# Fitting a nanobody to the loops of a START domain

How does a protein grip a surface made mostly of loops? This site, on a START domain-containing protein from Steinernema, mixes greasy side chains with basic ones and exposed backbone. A binder must cover the nonpolar parts without burying polar groups unpaired. All structures and binding effects here are model predictions, and experiments might show otherwise.

Target: MTSVDLFNVVDTLSPENEKYKQGLINASESLKEAYEIMNSVSYVTKEDWKKESESNGDLVYSKNIKYGKLFSLSSELPLDTETIFKDNWTGMENLSQWNPNYAFTHSFKNLSDHVDIVHYGNNDMMVIKGRDFVACRMWRKIGDAYYLSARSFETSDIPESKANVRANLHLGAGRFQPHPTDPNKCQVDFVMCLDFKGWIPAKVINAVMGSMMLKDAEVNKKRYQQMRDAKNA

Starting nanobody: EVQLVESGGGLVQPGGSLRLSCAASGRTFSKYTMGWFRQAPGQEREFVALIIGRGSYADYSDSAKGRFTISRDNAKNTVYLQMNSLKPEDTGVYFCAANSIDEPDVHYWGQGTQVTVSS

Predicted structure:
């Protein structure tokens, strides 16, 4: 039985899920890497990061890592950390109904209490036809912060289709933590490194990633403001 | 299917210029990202420049940036590489290549054209 112990929490695959062990390994490695990146001095200071785009006070940075270019965005959301994290963990099936970055989203299978497999696709962006992703996600609570991280893996149970281009997510992660001065707000950090596949100029990749992350930030602020307003009604 | 034929290679002195051309056959030239790669004797093929099918977005290797310009004429199904300020280390076989963004595993390569930069 494949098991992973990460930050003193163990996830073990059932016999029927052993075929997904590469997904579990990939998710675990991605979470460890995301934790190391987000807690590094370089990340906090942005000294090794390049500013790529900005909108309404939100900033997208990038940095080259061993897999390619890693993009990041930090923002504040107007709702408590626990509610926001739960929405991101359990709300995957409905994500495309409110976030226009996604053409479709699907929760394929729960592997353990902290691990699942998801299948999702984005819309066309500039000249790039929509890509789809099959990824294993893992989360951990470390201190007062939640980390949710994902990495692509291959499985015959979710085959490629001609409708989309199967792309590769090297790292996609979020950190959700209490705002330092307001418990009804959440400080979020997102990082993403993907291979869209094909020969795409770097300027196009930078524009696509900048636009996507800035739109995601805008939409998330709207959603969680609406949820906060409904909670207070 | 796409067939690619390069031309314009030759012998040139350091500091000189050459213009490479690549004629493409096929109905959907504008759907392809077009690129130039080069290979020196005993070396692996290396990226030089690419240009996407729509828009004017191009990308260059560090060694090509500032000296080389890739362009395309979709009406003529042709991609060009203008090479200026040539150096001996630019010597090699230059290959035209095409990649479909909609089917990124599909690649087409030309036969190559020799560029030699020496006194």
């Amino acid at each position: 039985m494949t098991s992973v112990d990460l930050f003193n929490v163990v996830d073990t695959l059932s016999p029927e899920n052993e075929k997904y062990k590469q997904g579990l390994i990939n998710a675990s490695e991605s979470l460890k890497e995301a934790y190391e990146i987000m807690n590094s001095v370089s990340y906090v200071t942005k000294e090794d990061w390049k500013k790529e785009s900005e909108s309404n006070g939100d900033l997208v940075y990038s940095k080259n890592i061993k897999y390619g270019k890693l993009f990041s965005l930090s923002s504040e959301l107007p709702l408590d950390t626990e509610t926001i994290f739960k929405d991101n963990w359990t709300g995957m099936e409905n994500l495309s109904q409110w976030n226009p970055n996604y053409a479709f989203t699907h929760s394929f299978k729960n592997l353990s209490d902290h691990v699942d497999i998801v299948h999702y696709g984005n819309n066309d962006m500039m000249v790039i036809k929509g890509r789809d992703f099959v990824a294993c996600r893992m989360w951990r609570k470390i201190g007062d912060a939640y980390y949710l991280s994902a990495r692509s893996f291959e499985t015959s149970d979710i085959p490629e289709s001609k409708a989309n281009v199967r792309a590769n997510l090297h790292l996609g992660a979020g950190r959700f933590q209490p705002h330092p001065t307001d418990p009804n707000k959440c400080q979020v950090d997102f990082v993403m490194c993907l291979d869209f596949k094909g020969w795409i100029p770097a300027k196009v990749i930078n524009a696509v990633m900048g636009s996507m992350m800035l739109k995601d930030a805008e939409v998330n602020k709207k959603r969680y403001q609406q949820m906060r307003d409904a909670k207070n009604a | 299917e796409v067939q690619l034929v390069e031309s314009g290679g030759g012998l040139v002195q350091p500091g000189g210029s050459l213009r490479l051309s690549c004629a493409a056959s096929g109905r959907t030239f504008s759907k392809y990202t077009m690129g130039w790669f080069r290979q020196a004797p005993g070396q692996e093929r290396e990226f030089v420049a690419l240009i996407i099918g729509r828009g004017s977005y191009a990308d260059y290797s560090d060694s090509a940036k500032g000296r080389f310009t890739i362009s395309r004429d979709n009406a003529k199904n042709t991609v060009y590489l203008q090479m200026n300020s040539l150096k001996p280390e630019d010597t090699g076989v230059y290959f035209c290549a095409a990649n479909s963004i909609d089917e990124p595993d599909v690649h087409y390569w030309g036969q190559g054209t020799q560029v030699t930069v020496s006194s």

Numbering is sequential along each chain, not by an antibody scheme. Every round mutates the template, the best nanobody so far.

## CDR2 and CDR3 against the target's loops

Round 1. Following p.Arg54Lys, p.Asp59Gly and p.Asp102Glu, the binder is predicted to bind far more weakly. In the template, Arg54 grazes target Val127, Asp102 rests against Lys129, and Asp59 touches Pro201 while hydrogen-bonding to the Ala202 backbone. Glycine has no side chain for such a bond, but the variant lacks a reliable pose, so the cause is uncertain.

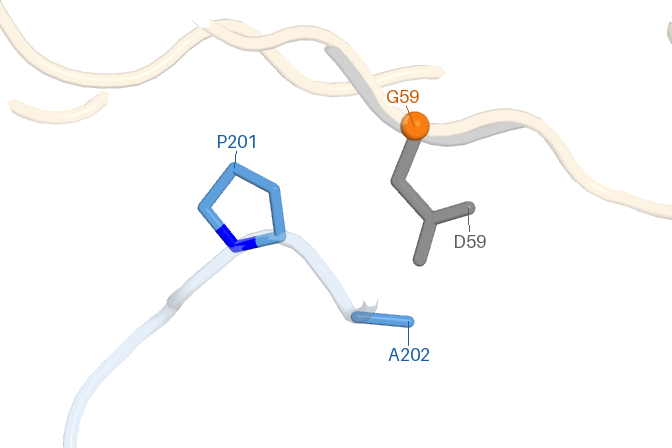
Here p.Asp59Gly is overlaid on the template's pose near target Pro201 and Ala202, with the old side chain gray, the new residue orange and the target blue. Dashes in these pictures mark polar contacts in a single prediction; the text follows the consensus of the predictions, so the two can differ.

Round 2. The variant with p.Asn99Asp, p.Ile101Phe and p.Asp102Glu greatly underperforms the template in predicted binding. Binder Asn99 hydrogen-bonds to the backbone of target Trp199, while Ile101 touches Ile200 and bonds through its own backbone to Arg131. Aspartate lacks asparagine's donor group and phenylalanine needs more room; either might explain why no clear pose emerges.

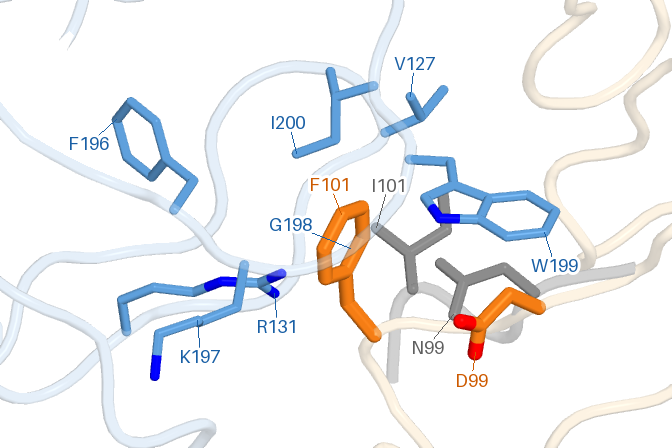
An overlay shows p.Ile101Phe and p.Asn99Asp near target Arg131, Trp199 and Ile200.

## Around the target's Trp199

Round 3. With p.Leu50Phe, p.Ala58Thr and p.His107Lys, predicted recognition of the target is better. Binder Leu50 lies against target Pro201, whereas Phe50 meets Trp199, plausibly a favorable pairing of aromatic rings. Thr58 brushes Lys203 as well as Pro201, and Lys107 keeps histidine's contact with Trp199. No mutation can claim sole credit, and all three enter the template.

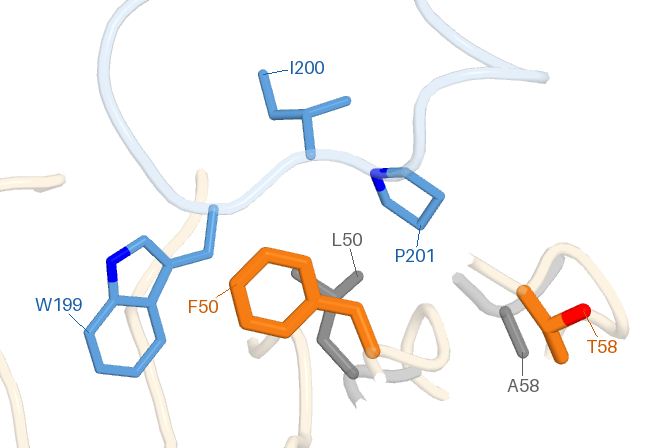
The mutations p.Leu50Phe and p.Ala58Thr appear beside target Trp199, Ile200 and Pro201.

Round 4. By the model's reckoning, the variant with p.Thr28Gly, p.Ser56Gly and p.Ile101Val is a much weaker binder, and it is dropped. Binder Thr28 and Ser56 make no lasting target contact, while Ile101 now leans on target Val127. Valine may fall short, or the glycines may loosen their loops.

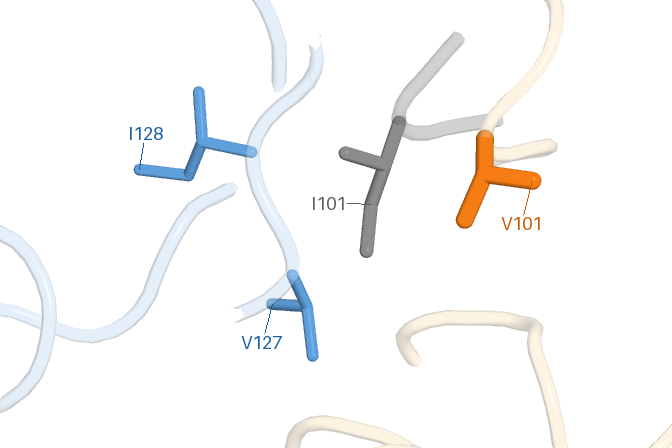
An overlay places p.Ile101Val near target Val127 and Ile128.

Round 5. Under p.Asp59Tyr, p.Asn99Leu and p.Pro104Trp, predicted affinity falls sharply. The template's Asp59 and Asn99 both hydrogen-bond to target backbone, and Pro104 sits against target Val165 and Lys197. The model cannot place this variant convincingly, perhaps because it trades two small polar groups and a rigid ring for greasier, bulkier side chains.

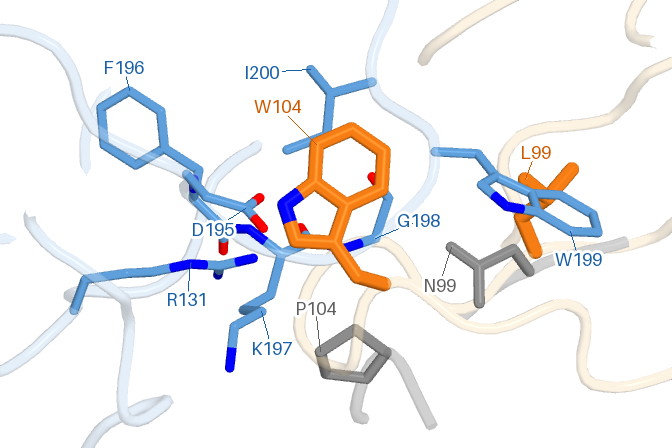
An overlay shows p.Pro104Trp and p.Asn99Leu around target Lys197, Gly198 and Trp199.

Round 6. The predicted effect of p.Phe50Arg, p.Asp102Asn and p.Pro104Leu is that binding gets much weaker. Arginine puts a charge where binder Phe50 covers target Trp199, asparagine removes the negative charge beside target Lys129, and leucine frees a backbone that proline restrains. Any of these could explain the uncertain pose.

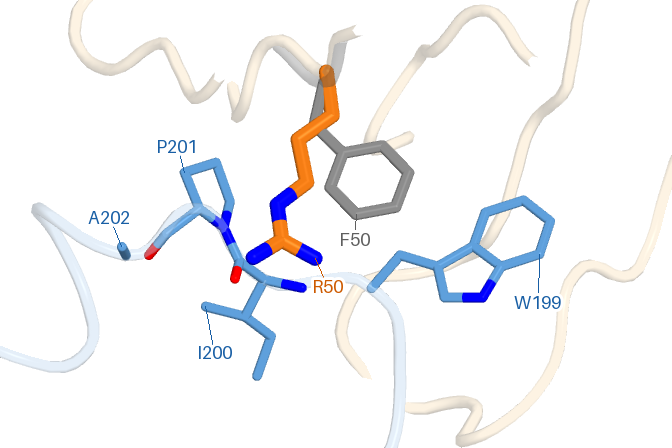
An overlay places p.Phe50Arg beside target Trp199 and Pro201.

## CDR1 and its neighbors

Round 7. Following p.Thr33Glu, p.Ile52Leu and p.Asp59Arg, modelled binding is far weaker. Binder Thr33 touches target Trp199 and hydrogen-bonds to its backbone, while Ile52 covers Val127, Pro201 and Val204. No dependable pose remains, possibly because long, charged side chains at 33 and 59 cannot reproduce the short ones' bonds.

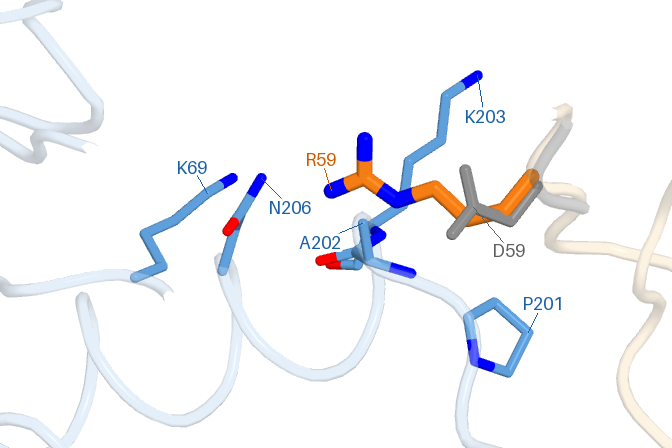
An overlay shows p.Asp59Arg near target Pro201, Ala202 and Lys203.

Round 8. The variant with p.Thr33Ser, p.Asp59Asn and p.Ala97Val trails the template badly in predicted binding. Serine drops a methyl group and valine adds two, both at positions touching target Trp199, while asparagine neutralizes the partner of target Ala202. That such modest changes leave no trustworthy pose suggests a tight fit.

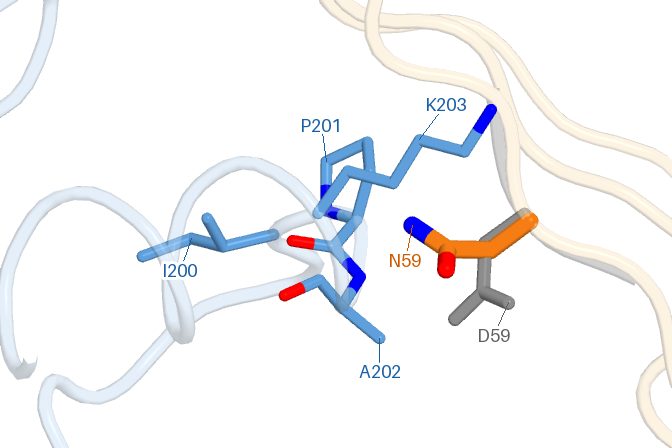
An overlay places p.Asp59Asn beside target Pro201 and Ala202.

Round 9. With p.Thr33Met, p.Phe50Thr and p.Thr58Arg, computed recognition is much poorer. Binder Thr58 only skims the target, but Thr33 and Phe50 both hold its Trp199. Losing a hydroxyl and an aromatic ring there may be why the pose becomes doubtful.

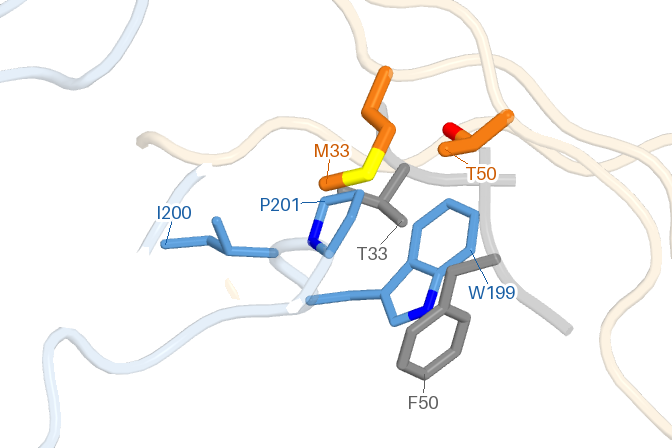
The mutations p.Thr33Met and p.Phe50Thr appear near target Trp199 and Pro201.

Round 10. By the model's reckoning, p.Thr33Trp with p.Ile101Phe makes a far weaker binder. Large rings replace branched binder side chains that touch target Trp199 and Val127, respectively. Crowding is conceivable, though no firm pose confirms it.

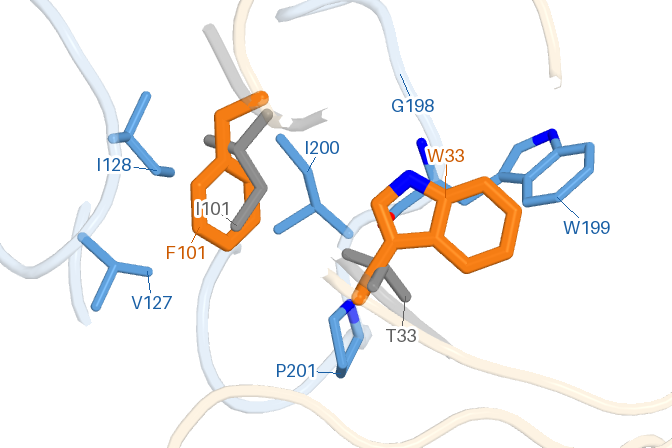
An overlay shows p.Ile101Phe and p.Thr33Trp near target Val127 and Trp199.

## The target's Pro201 and the surrounding surface

Round 11. Under p.Tyr57Met and p.Asp59Phe, expected affinity drops steeply. Binder Tyr57 spans target Met126 and Val204; methionine lacks its broad face, and phenylalanine cannot replace Asp59's hydrogen bond. Either loss might account for the unresolved pose.

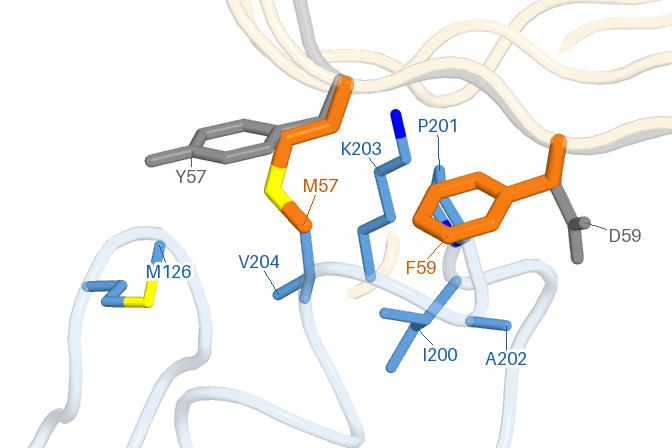
An overlay places p.Tyr57Met and p.Asp59Phe near target Met126, Ala202 and Val204.

Round 12. The computed effect of p.Phe50Val and p.Pro104His is that binding gets much weaker, with no credible pose. Valine offers less surface to target Trp199, and histidine may fit poorly where proline meets target Val165 and Lys197.

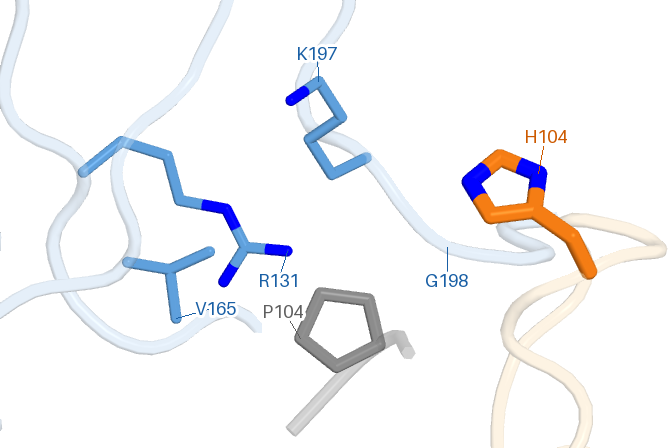
An overlay shows p.Pro104His near target Val165 and Lys197.

Round 13. Following p.Asp59Glu, p.Ala97Thr and p.Asp102Arg, predicted binding is far weaker and the pose unclear. Glutamate keeps the charge facing target Ala202 but lengthens its reach. Threonine may crowd target Trp199, and arginine may repel target Lys129.

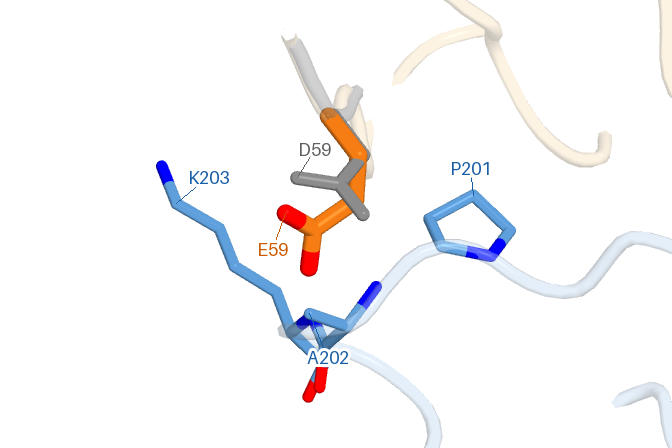
An overlay places p.Asp59Glu beside target Pro201, Ala202 and Lys203.

Round 14. The variant with p.Thr28Gly and p.Ile52Met outperforms the template in predicted binding, and both mutations are kept. Binder position 28 still has no stable target contact, while Met52 touches the same target Val127, Pro201 and Val204 as isoleucine. Flexible methionine may settle better among them, but the contacts do not explain the gain. Since Gly28 is tolerated here, round 4's loss probably involves its other mutations.

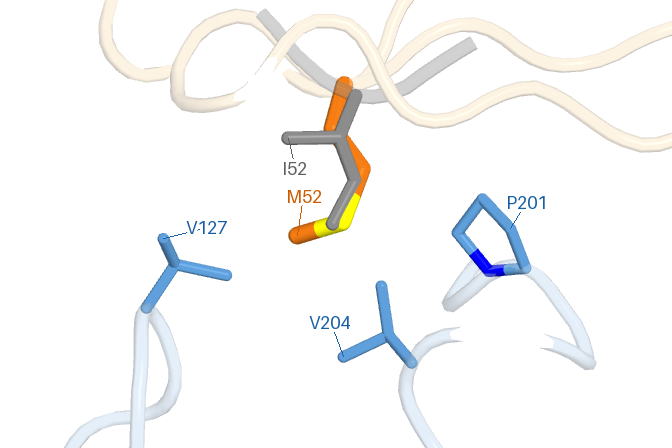
The mutation p.Ile52Met appears against target Val127, Pro201 and Val204.

## What this target wants

The best design overall is round 14's, carrying p.Thr28Gly, p.Leu50Phe, p.Ile52Met, p.Ala58Thr and p.His107Lys. It is predicted to bind far better than the start, with moderate confidence in its interface.

Final nanobody: EVQLVESGGGLVQPGGSLRLSCAASGRGFSKYTMGWFRQAPGQEREFVAFIMGRGSYTDYSDSAKGRFTISRDNAKNTVYLQMNSLKPEDTGVYFCAANSIDEPDVKYWGQGTQVTVSS

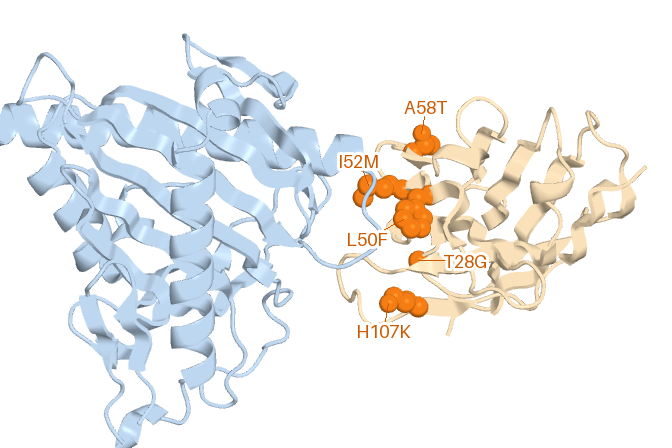
The final complex shows the target in pale blue, the binder in pale orange and the mutated side chains as orange spheres.

The predictions favor enclosing target Trp199 with a small Ala97, the aromatic Phe37, Phe50 and Trp109, and Lys107. They favor short polar side chains that pair with target backbone: Thr33 and Asn99 at Trp199, and Asp59 at Ala202. Binder Arg54 adds a bond to the Val127 backbone in the final model.

The target's greasy patch of Met126, Val127, Pro201 and Val204 suits flexible Met52 and aromatic Tyr57. In CDR3, the predictions favor Ile101 against target Ile128 and Ile200, acidic Asp102 beside Lys129, and rigid Pro104 against Val165 and Lys197.

The predictions argue against small or charged residues at binder position 50, extra bulk at 97, and even conservative replacements at 33, 59 and 99. Because mutations always come in groups, these warnings remain inferences about each position.